# Mutating a minibinder against a Bacteroidota thioredoxin

The target is a thioredoxin from Bacteroidota.

Target sequence: MLLLFSTLNYQKMNLANKIESDQLTMINFHASCCGPCIAMKPHLDQTIANYGEAIHYERVDIDQNPGLAEIFEIRGVPTTMLFKKGQLKWRHSGVLSSQQLTEIVNENL

Starting minibinder sequence: QNFRELSREEIRRIVRKLLEEYPDDPEGQKEAIENGDMVMAVLKSPEQVRWFKEVGEEELEELRR

Structure prediction before any mutation:
């Protein structure tokens, strides 16, 4: 049986570990009633599928996580950040295409 | 790194927001503070991390009343 999964709280507990890790971490901040966020999601899904285990990925809803949104200084959505070894490598507010996402990931691997 | 310095009052506001995500859930509240500590340690100065730990303990104790 079973998978594992740390179901309810896992995402929040693991975020710091991922951004400190040696692997590149992409975080996408979004809100449920955000048209541009909805439009971006297929591009995120497509890009992430191409990398598999090569990168960490987290998607954070700022309405459900207002404290974290403030810690990360999120002022609008969608916002995408890349971290590696605890360092902010890149940040962008606004929609990104699959091609744009791929380019920035490859530049920071 | 490129994140601004927060005042102690701003930190208290953030702690309260983190705790409000888990109403009536003491374990969730404790984990929210612990996760916040870890993120703060990555993004903020040692002094702000210390304030976050202190304020987190204060607010958790207040909720136990």
């Amino acid at each position: 049986m079973l998978l594992l999964f740390s179901t309810l709280n896992y995402q929040k507990m693991n975020l710091a570990n991922k951004i400190e890790s040696d692997q590149l971490t992409m975080i996408n901040f979004h809100a449920s009633c955000c048209g541009p966020c909805i439009a971006m999601k297929p591009h995120l899904d497509q890009t992430i599928a191409n990398y598999g285990e090569a990168i960490h990925y987290e998607r954070v809803d700022i309405d459900q996580n207002p404290g974290l949104a403030e810690i990360f200084e999120i002022r609008g959505v969608p916002t995408t950040m890349l971290f590696k070894k605890g360092q902010l490598k890149w940040r962008h507010s606004g929609v990104l295409s699959s091609q744009q996402l791929t380019e920035i990931v490859n530049e920071n691997l | 790194q490129n994140f601004r310095e927060l005042s102690r009052e701003e930190i208290r506001r953030i702690v309260r927001k983190l705790l409000e995500e888990y109403p009536d859930d003491p374990e969730g509240q404790k984990e929210a503070i612990e996760n916040g500590d870890m993120v703060m340690a990555v993004l903020k100065s040692p002094e702000q991390v210390r304030w976050f730990k202190e304020v987190g303990e204060e607010e958790l104790e207040e909720l136990r009343r």

All structures and binding outcomes here are computed predictions, not measurements.

## Round 1: V39S

The starting design is the first baseline. Its V39, in helix 2, rests against target A16 and F72. Following V39S, predicted affinity falls sharply. The variant cannot be placed reliably on the target, probably because a small hydroxyl side chain is a poor partner for these nonpolar residues. Valine stays.

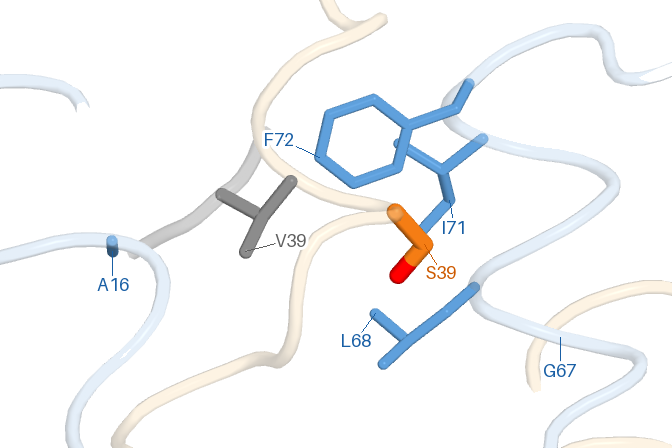
V39S laid onto the baseline pose near target A16 and F72, with the old side chain gray, the new one orange and target residues blue. The close-ups each come from a single predicted structure, whose polar contacts are dashed; the description keeps to bonds found in a majority of the models.

## Round 2: E21F

Binder E21, in helix 1, forms a salt bridge with target K12, touches N65 and P66, and hydrogen-bonds to the G67 backbone. E21F is predicted to impair binding. The binder docks differently, with the ring against target D63 and P66. Phenylalanine can make neither polar interaction, a likely reason for the loss.

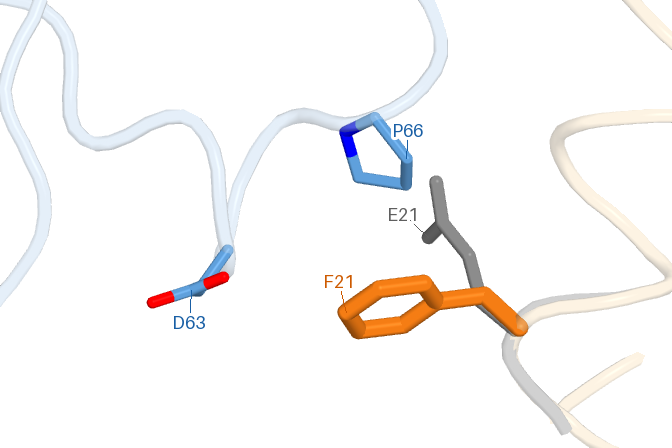
E21F beside target D63 and P66, with the old binder laid onto the new pose.

## Round 3: N35D

Binder N35, in helix 2, lies against target K12 and M13. Variant N35D is classed as roughly preserving predicted affinity. Aspartate keeps only the K12 contact, and its negative charge brings no evident benefit despite the nearby lysine. The baseline keeps asparagine.

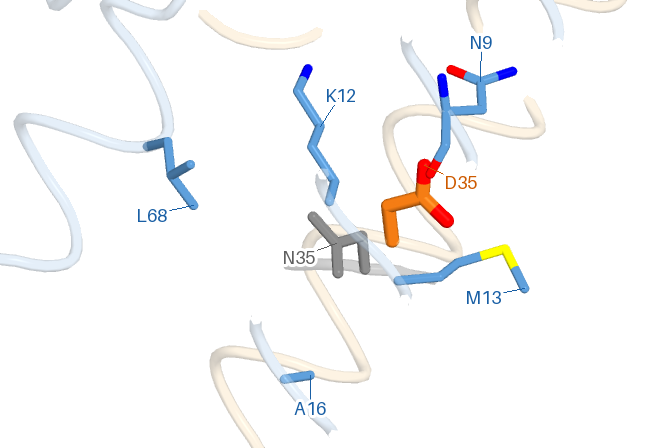
N35D among target N9, K12 and M13.

## Round 4: Q1L

At the binder's N-terminus, Q1 hydrogen-bonds to target Q87. In the Q1L variant, modelled recognition of the target is far poorer. No dependable pose emerges. Leucine cannot supply the hydrogen bond, although that alone hardly explains so large an effect.

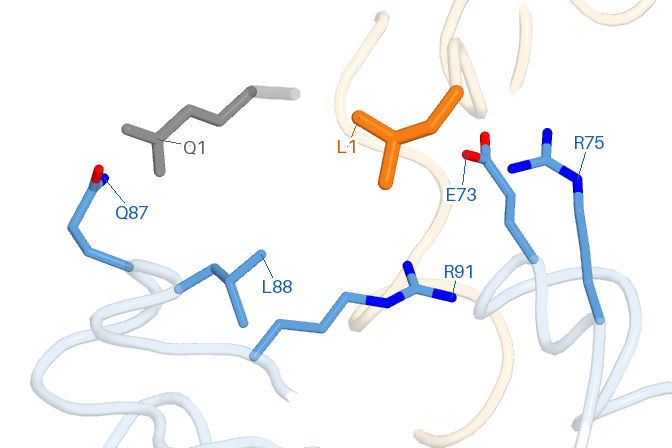
Q1L laid onto the baseline pose near target Q87 and L88.

## Round 5: N2Q

Binder N2, in the same terminal loop, only grazes target E73. Following N2Q, predicted affinity increases relative to the baseline. The longer glutamine brushes target L88 as well as E73, but such faint contacts do not clearly explain the gain. N2Q joins the baseline.

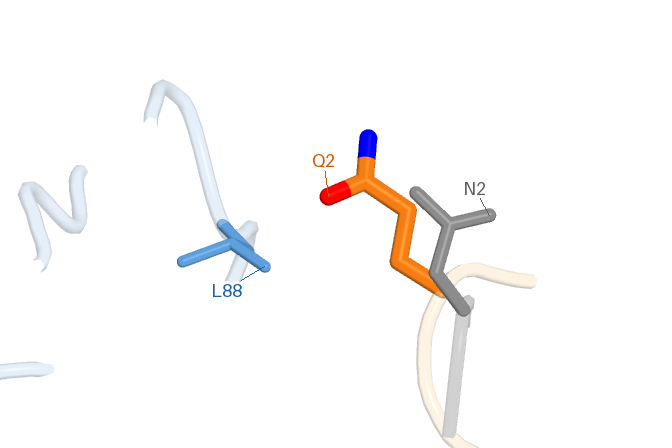
N2Q beside target L88.

## Round 6: M40I

Binder M40, in helix 2, leans on target I71. M40I is expected to impair binding. Isoleucine still meets I71, and binder K17, E31 and M38 gain contacts with target P66, N9 and M13, respectively. The contacts leave the loss unexplained; branching close to the backbone may suit this helical site poorly.

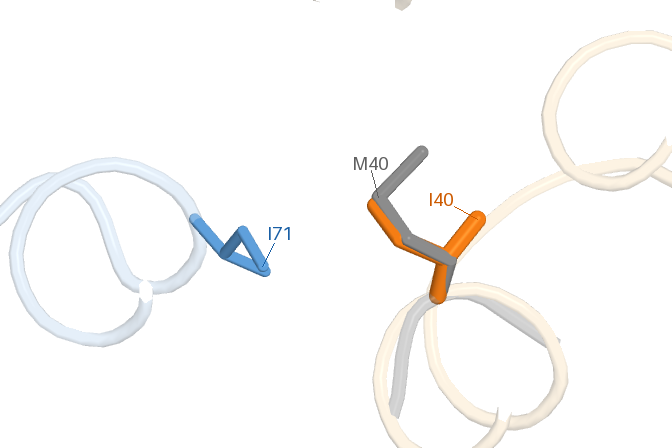
M40I beside target I71.

## Round 7: I14N

Binder I14, in helix 1, sits against target E70 and I71. Variant I14N is predicted to be strongly affinity-lowering. Asparagine retains only E70, and among other rearrangements binder E21 loses its hydrogen bond to target G67. A well-fitted nonpolar contact with I71 may help hold helix 1 in position.

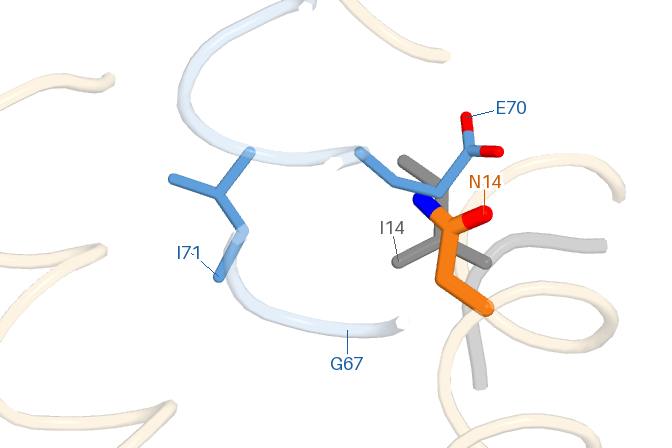
I14N among target G67, E70 and I71.

## Round 8: Y22H

Binder Y22, in the loop after helix 1, has no consistent target contact in the baseline. In the Y22H variant, modelled recognition is better. Histidine lightly touches target K12, while binder N35 and M38 gain contacts with target K12 and M13, respectively. The smaller ring may let helix 2 settle more closely. Y22H is carried forward.

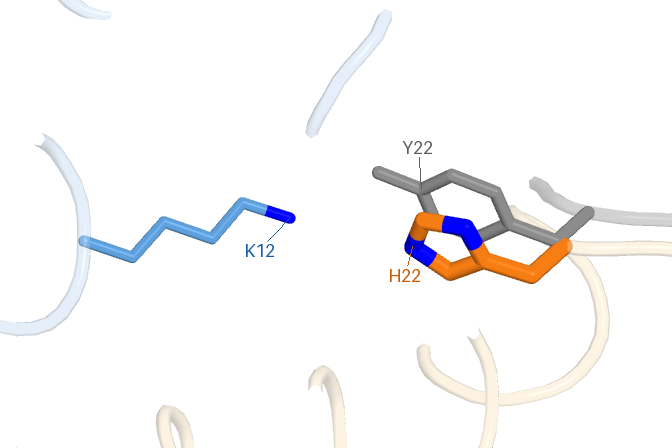
Y22H beside target K12.

## Round 9: N35A

Binder N35 now touches target N9 and K12 and hydrogen-bonds to N9. Following N35A, predicted affinity drops steeply. The model finds no convincing bound arrangement. Alanine has no side-chain amide, so the result suggests that this baseline relies on the bond to N9.

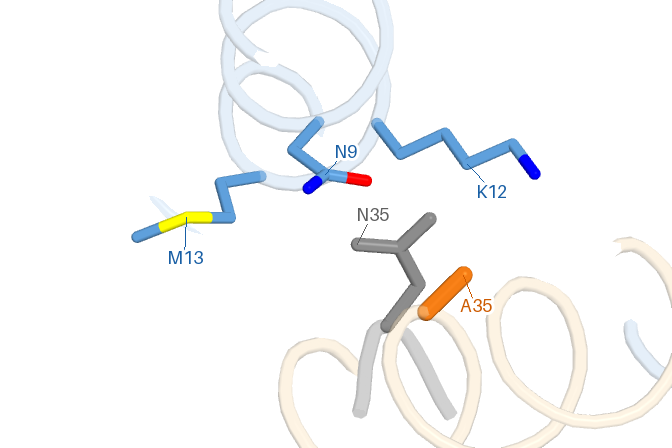
N35A near target N9, K12 and M13.

## Round 10: E21L

Binder E21 contacts target N65 and P66 and hydrogen-bonds to the G67 backbone. E21L is predicted to impair binding severely. The variant's placement is uncertain. Leucine is close to glutamate in size but cannot accept a hydrogen bond, which points to the carboxylate as the useful feature.

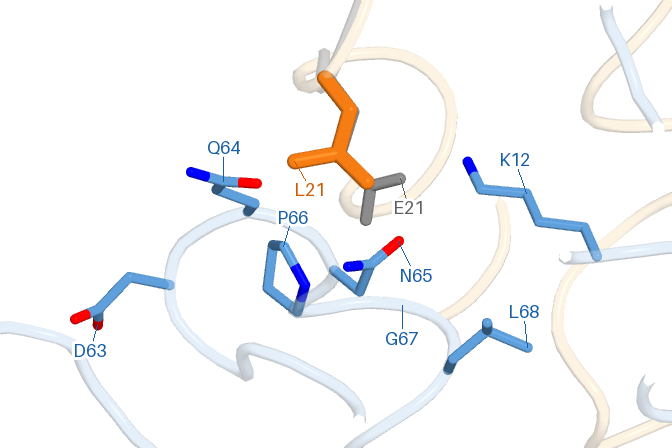
E21L laid onto the baseline pose near target K12, N65, P66 and G67.

## Round 11: F3L

Binder F3, in the terminal loop, nestles among target F72, E73, M81, F83 and L88. In the F3L variant, computed recognition is much poorer. Leucine reaches only F72 and E73, and binder M38 loses target A16. Hydrophobicity alone seems insufficient: this largely nonpolar pocket probably needs the reach and flat face of the ring.

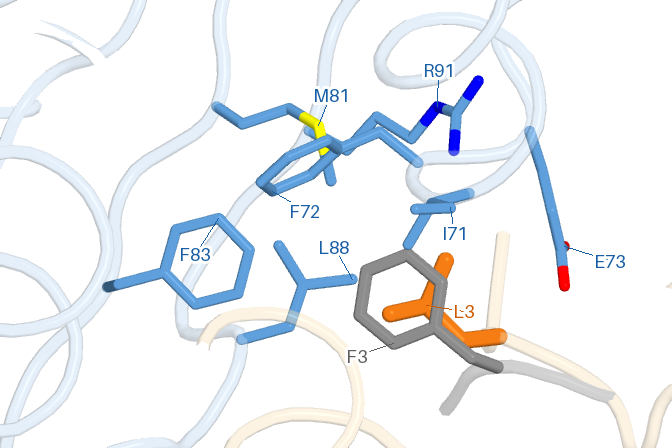
F3L among target F72, E73, M81, F83 and L88.

## Round 12: E21Y

Tyrosine is next to replace binder E21, which lies along target N65 and P66 and bonds to the G67 backbone. Following E21Y, predicted affinity decreases greatly. The binder adopts another pose, in which tyrosine touches only P66. A neutral hydroxyl on a bulky ring is apparently no substitute for a carboxylate.

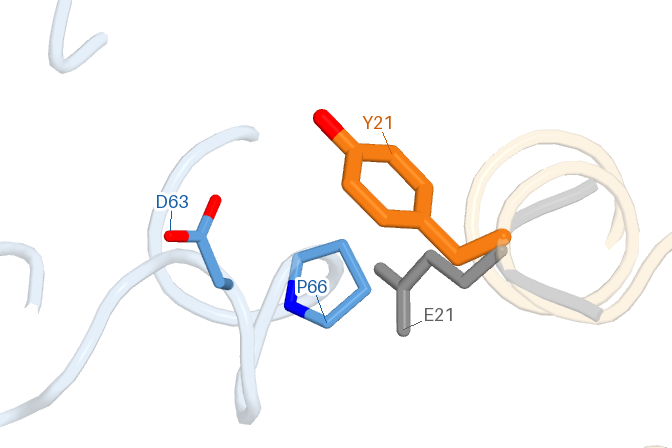
E21Y near target D63 and P66, with the old binder laid onto the new pose.

## Round 13: K17L

Binder K17, in helix 1, lies against target E70 and forms a salt bridge with it. K17L is predicted to improve binding. Leucine gives up the charge pair but covers target P66 and G67 as well as E70. Covering the proline ring and glycine backbone is plausibly worth more than a salt bridge that competes with water. K17L enters the baseline.

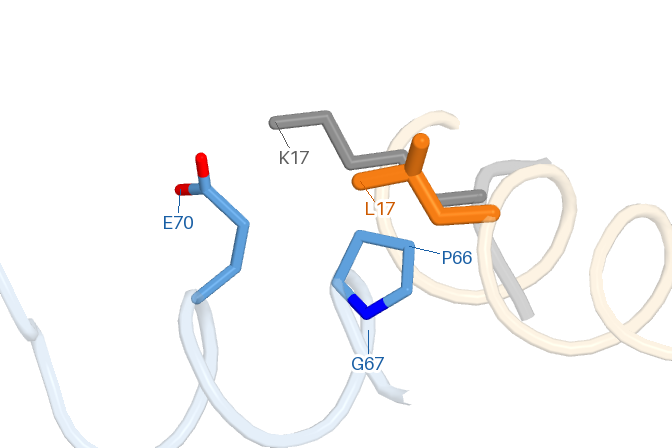
K17L beside target P66, G67 and E70.

## Round 14: F3N

Binder F3 still occupies the pocket of target F72, E73, M81, F83 and L88. Variant F3N is modelled as strongly affinity-lowering. Asparagine makes no lasting target contact, and the backbone of binder R4 loses its hydrogen bond to target E73. Added contacts from binder I14 and L43 do not compensate. The ring probably anchors the surrounding loop.

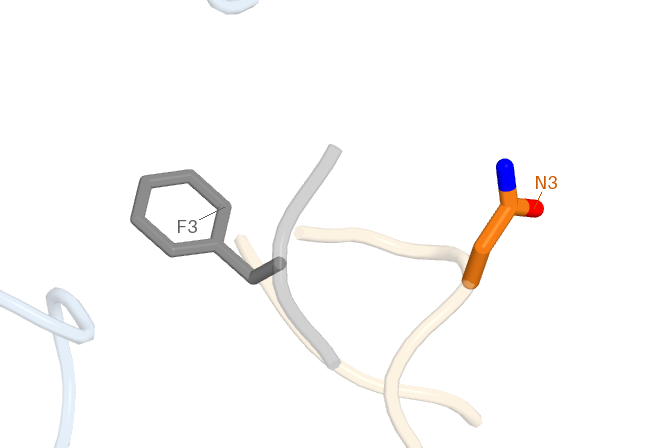
F3N with the old binder laid onto the new pose and no target residue near enough to draw.

## Round 15: M40W

Tryptophan replaces binder M40, whose partner is target I71. In the M40W variant, predicted recognition is essentially intact. The large ring touches the same residue, suggesting that the site has room for bulk but does not reward it. Methionine stays.

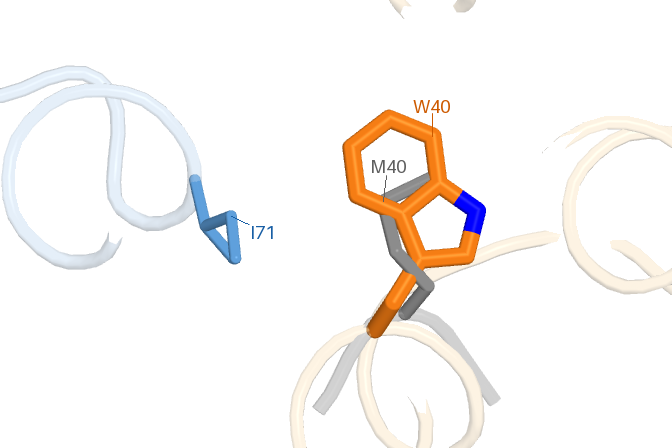
M40W beside target I71.

## Round 16: E21K

This mutation reverses the charge of binder E21, which contacts target N65, P66 and the G67 backbone. Following E21K, computed affinity falls far below the baseline. The pose changes, and lysine meets only P66. Its ammonium group cannot accept a hydrogen bond from the backbone and may also be repelled by target K12.

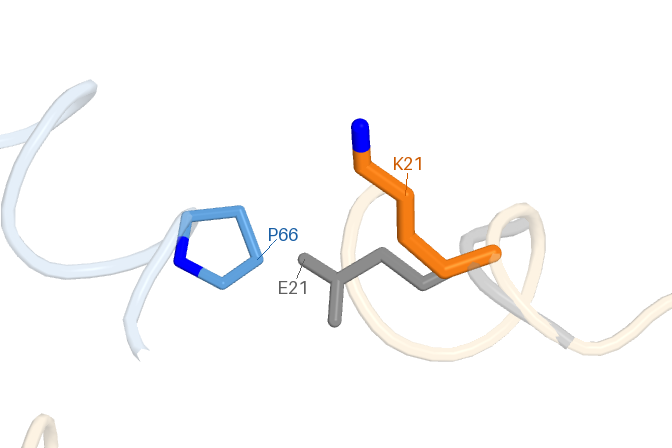
E21K beside target P66, with the old binder laid onto the new pose.

## Round 17: N35A

In the current baseline, binder N35 has no persistent contact with the target. Here N35A is predicted to improve binding. Alanine fits against target N9 and K12. Binder L18 gains a contact with K12, binder E21 forms a salt bridge with it, and binder H22 hydrogen-bonds to target N9.

Only K17L separates this baseline from that of round 9, where the same mutation causes a large predicted loss. Once asparagine no longer bonds to N9, a small, helix-favoring residue may allow a closer fit. N35A is carried forward.

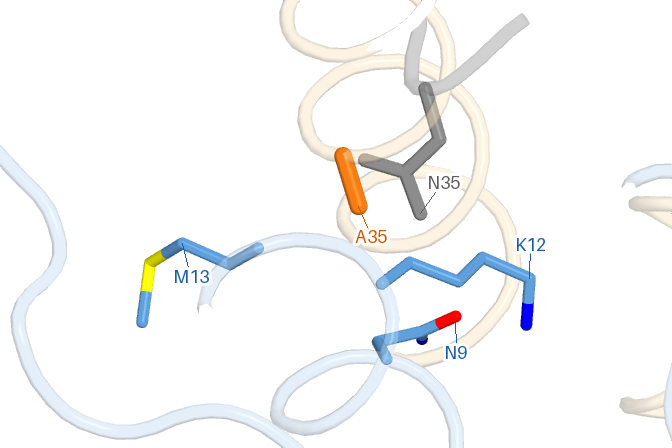
N35A with target N9, K12 and M13.

## Round 18: I14F

Phenylalanine replaces binder I14, which rests on target E70 and I71. Variant I14F is predicted to be strongly affinity-lowering. The ring keeps only I71 and the pose shifts: binder L18 loses target G67, and binder E31 loses target S6 and N9. The ring is probably too bulky for this site.

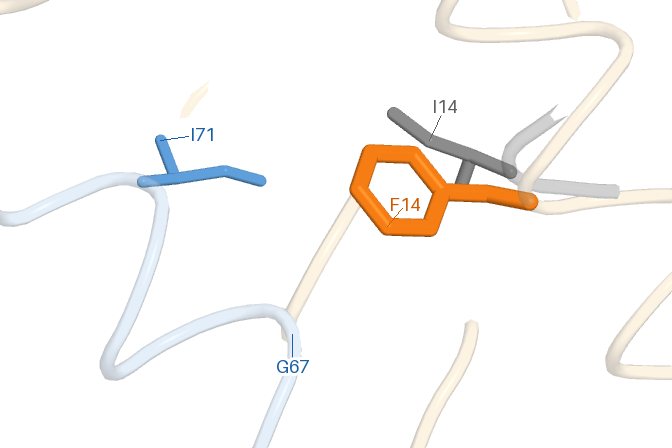
I14F near target G67 and I71, with the old binder laid onto the new pose.

## Round 19: E31L

Binder E31, in helix 2, touches target F5 and N9 and hydrogen-bonds to the S6 backbone. In the E31L variant, modelled recognition is about the same. Leucine keeps only N9, while binder A35 and V42 gain contacts with target M13 and A16, respectively, perhaps offsetting the loss. Glutamate stays.

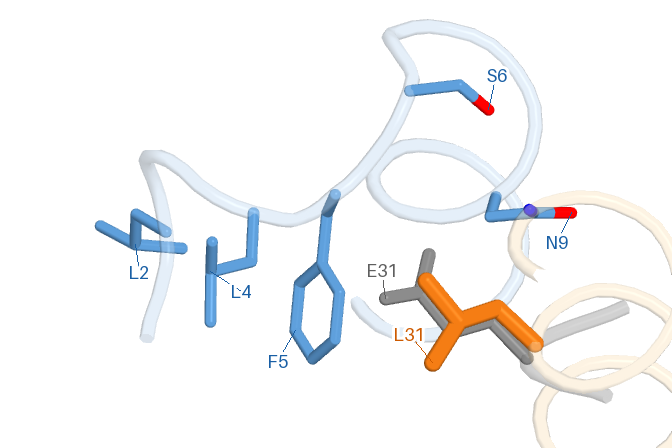
E31L near target F5, S6 and N9.

## The design carrying N2Q/K17L/Y22H/N35A

The best design overall carries N2Q/K17L/Y22H/N35A. It is predicted to bind far better than the starting design, and its interface is modelled with confidence.

Final sequence: QQFRELSREEIRRIVRLLLEEHPDDPEGQKEAIEAGDMVMAVLKSPEQVRWFKEVGEEELEELRR

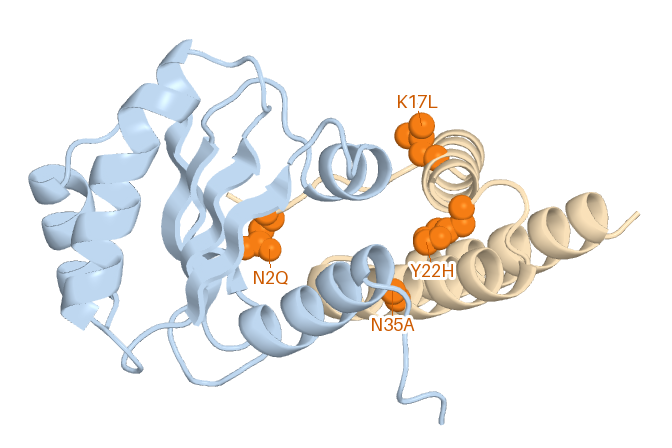
The final complex, with the target pale blue, the binder pale orange and the side chains of N2Q/K17L/Y22H/N35A as orange spheres.

## What this target wants from a binder

The predictions favor nonpolar side chains of the appropriate shape. Binder F3 fills the pocket around target F72, M81, F83 and L88, where neither leucine nor asparagine serves. Binder I14 suits target E70 and I71 far better than a polar or aromatic replacement, and binder V39, against target F72, should not become serine. Binder position 17 prefers leucine to lysine over target P66 and G67. Position 40 accepts methionine or tryptophan more readily than isoleucine.

Among polar residues, the clearest preference is for binder E21, which bonds to target K12 or the G67 backbone, depending on the design. Phenylalanine, tyrosine, leucine and lysine all weaken predicted binding there. The predictions also favor glutamine at binder positions 1 and 2 and histidine at 22, while position 31 tolerates leucine. In the final model, binder R13 and K44 form salt bridges with target E70 and E73, and binder V42 and L43 extend the nonpolar surface to target I19, though no mutation tests these contacts.

Alanine is favored at binder position 35 with L17 present, but strongly disfavored with K17. Before removing a polar side chain, check what it does in the current design.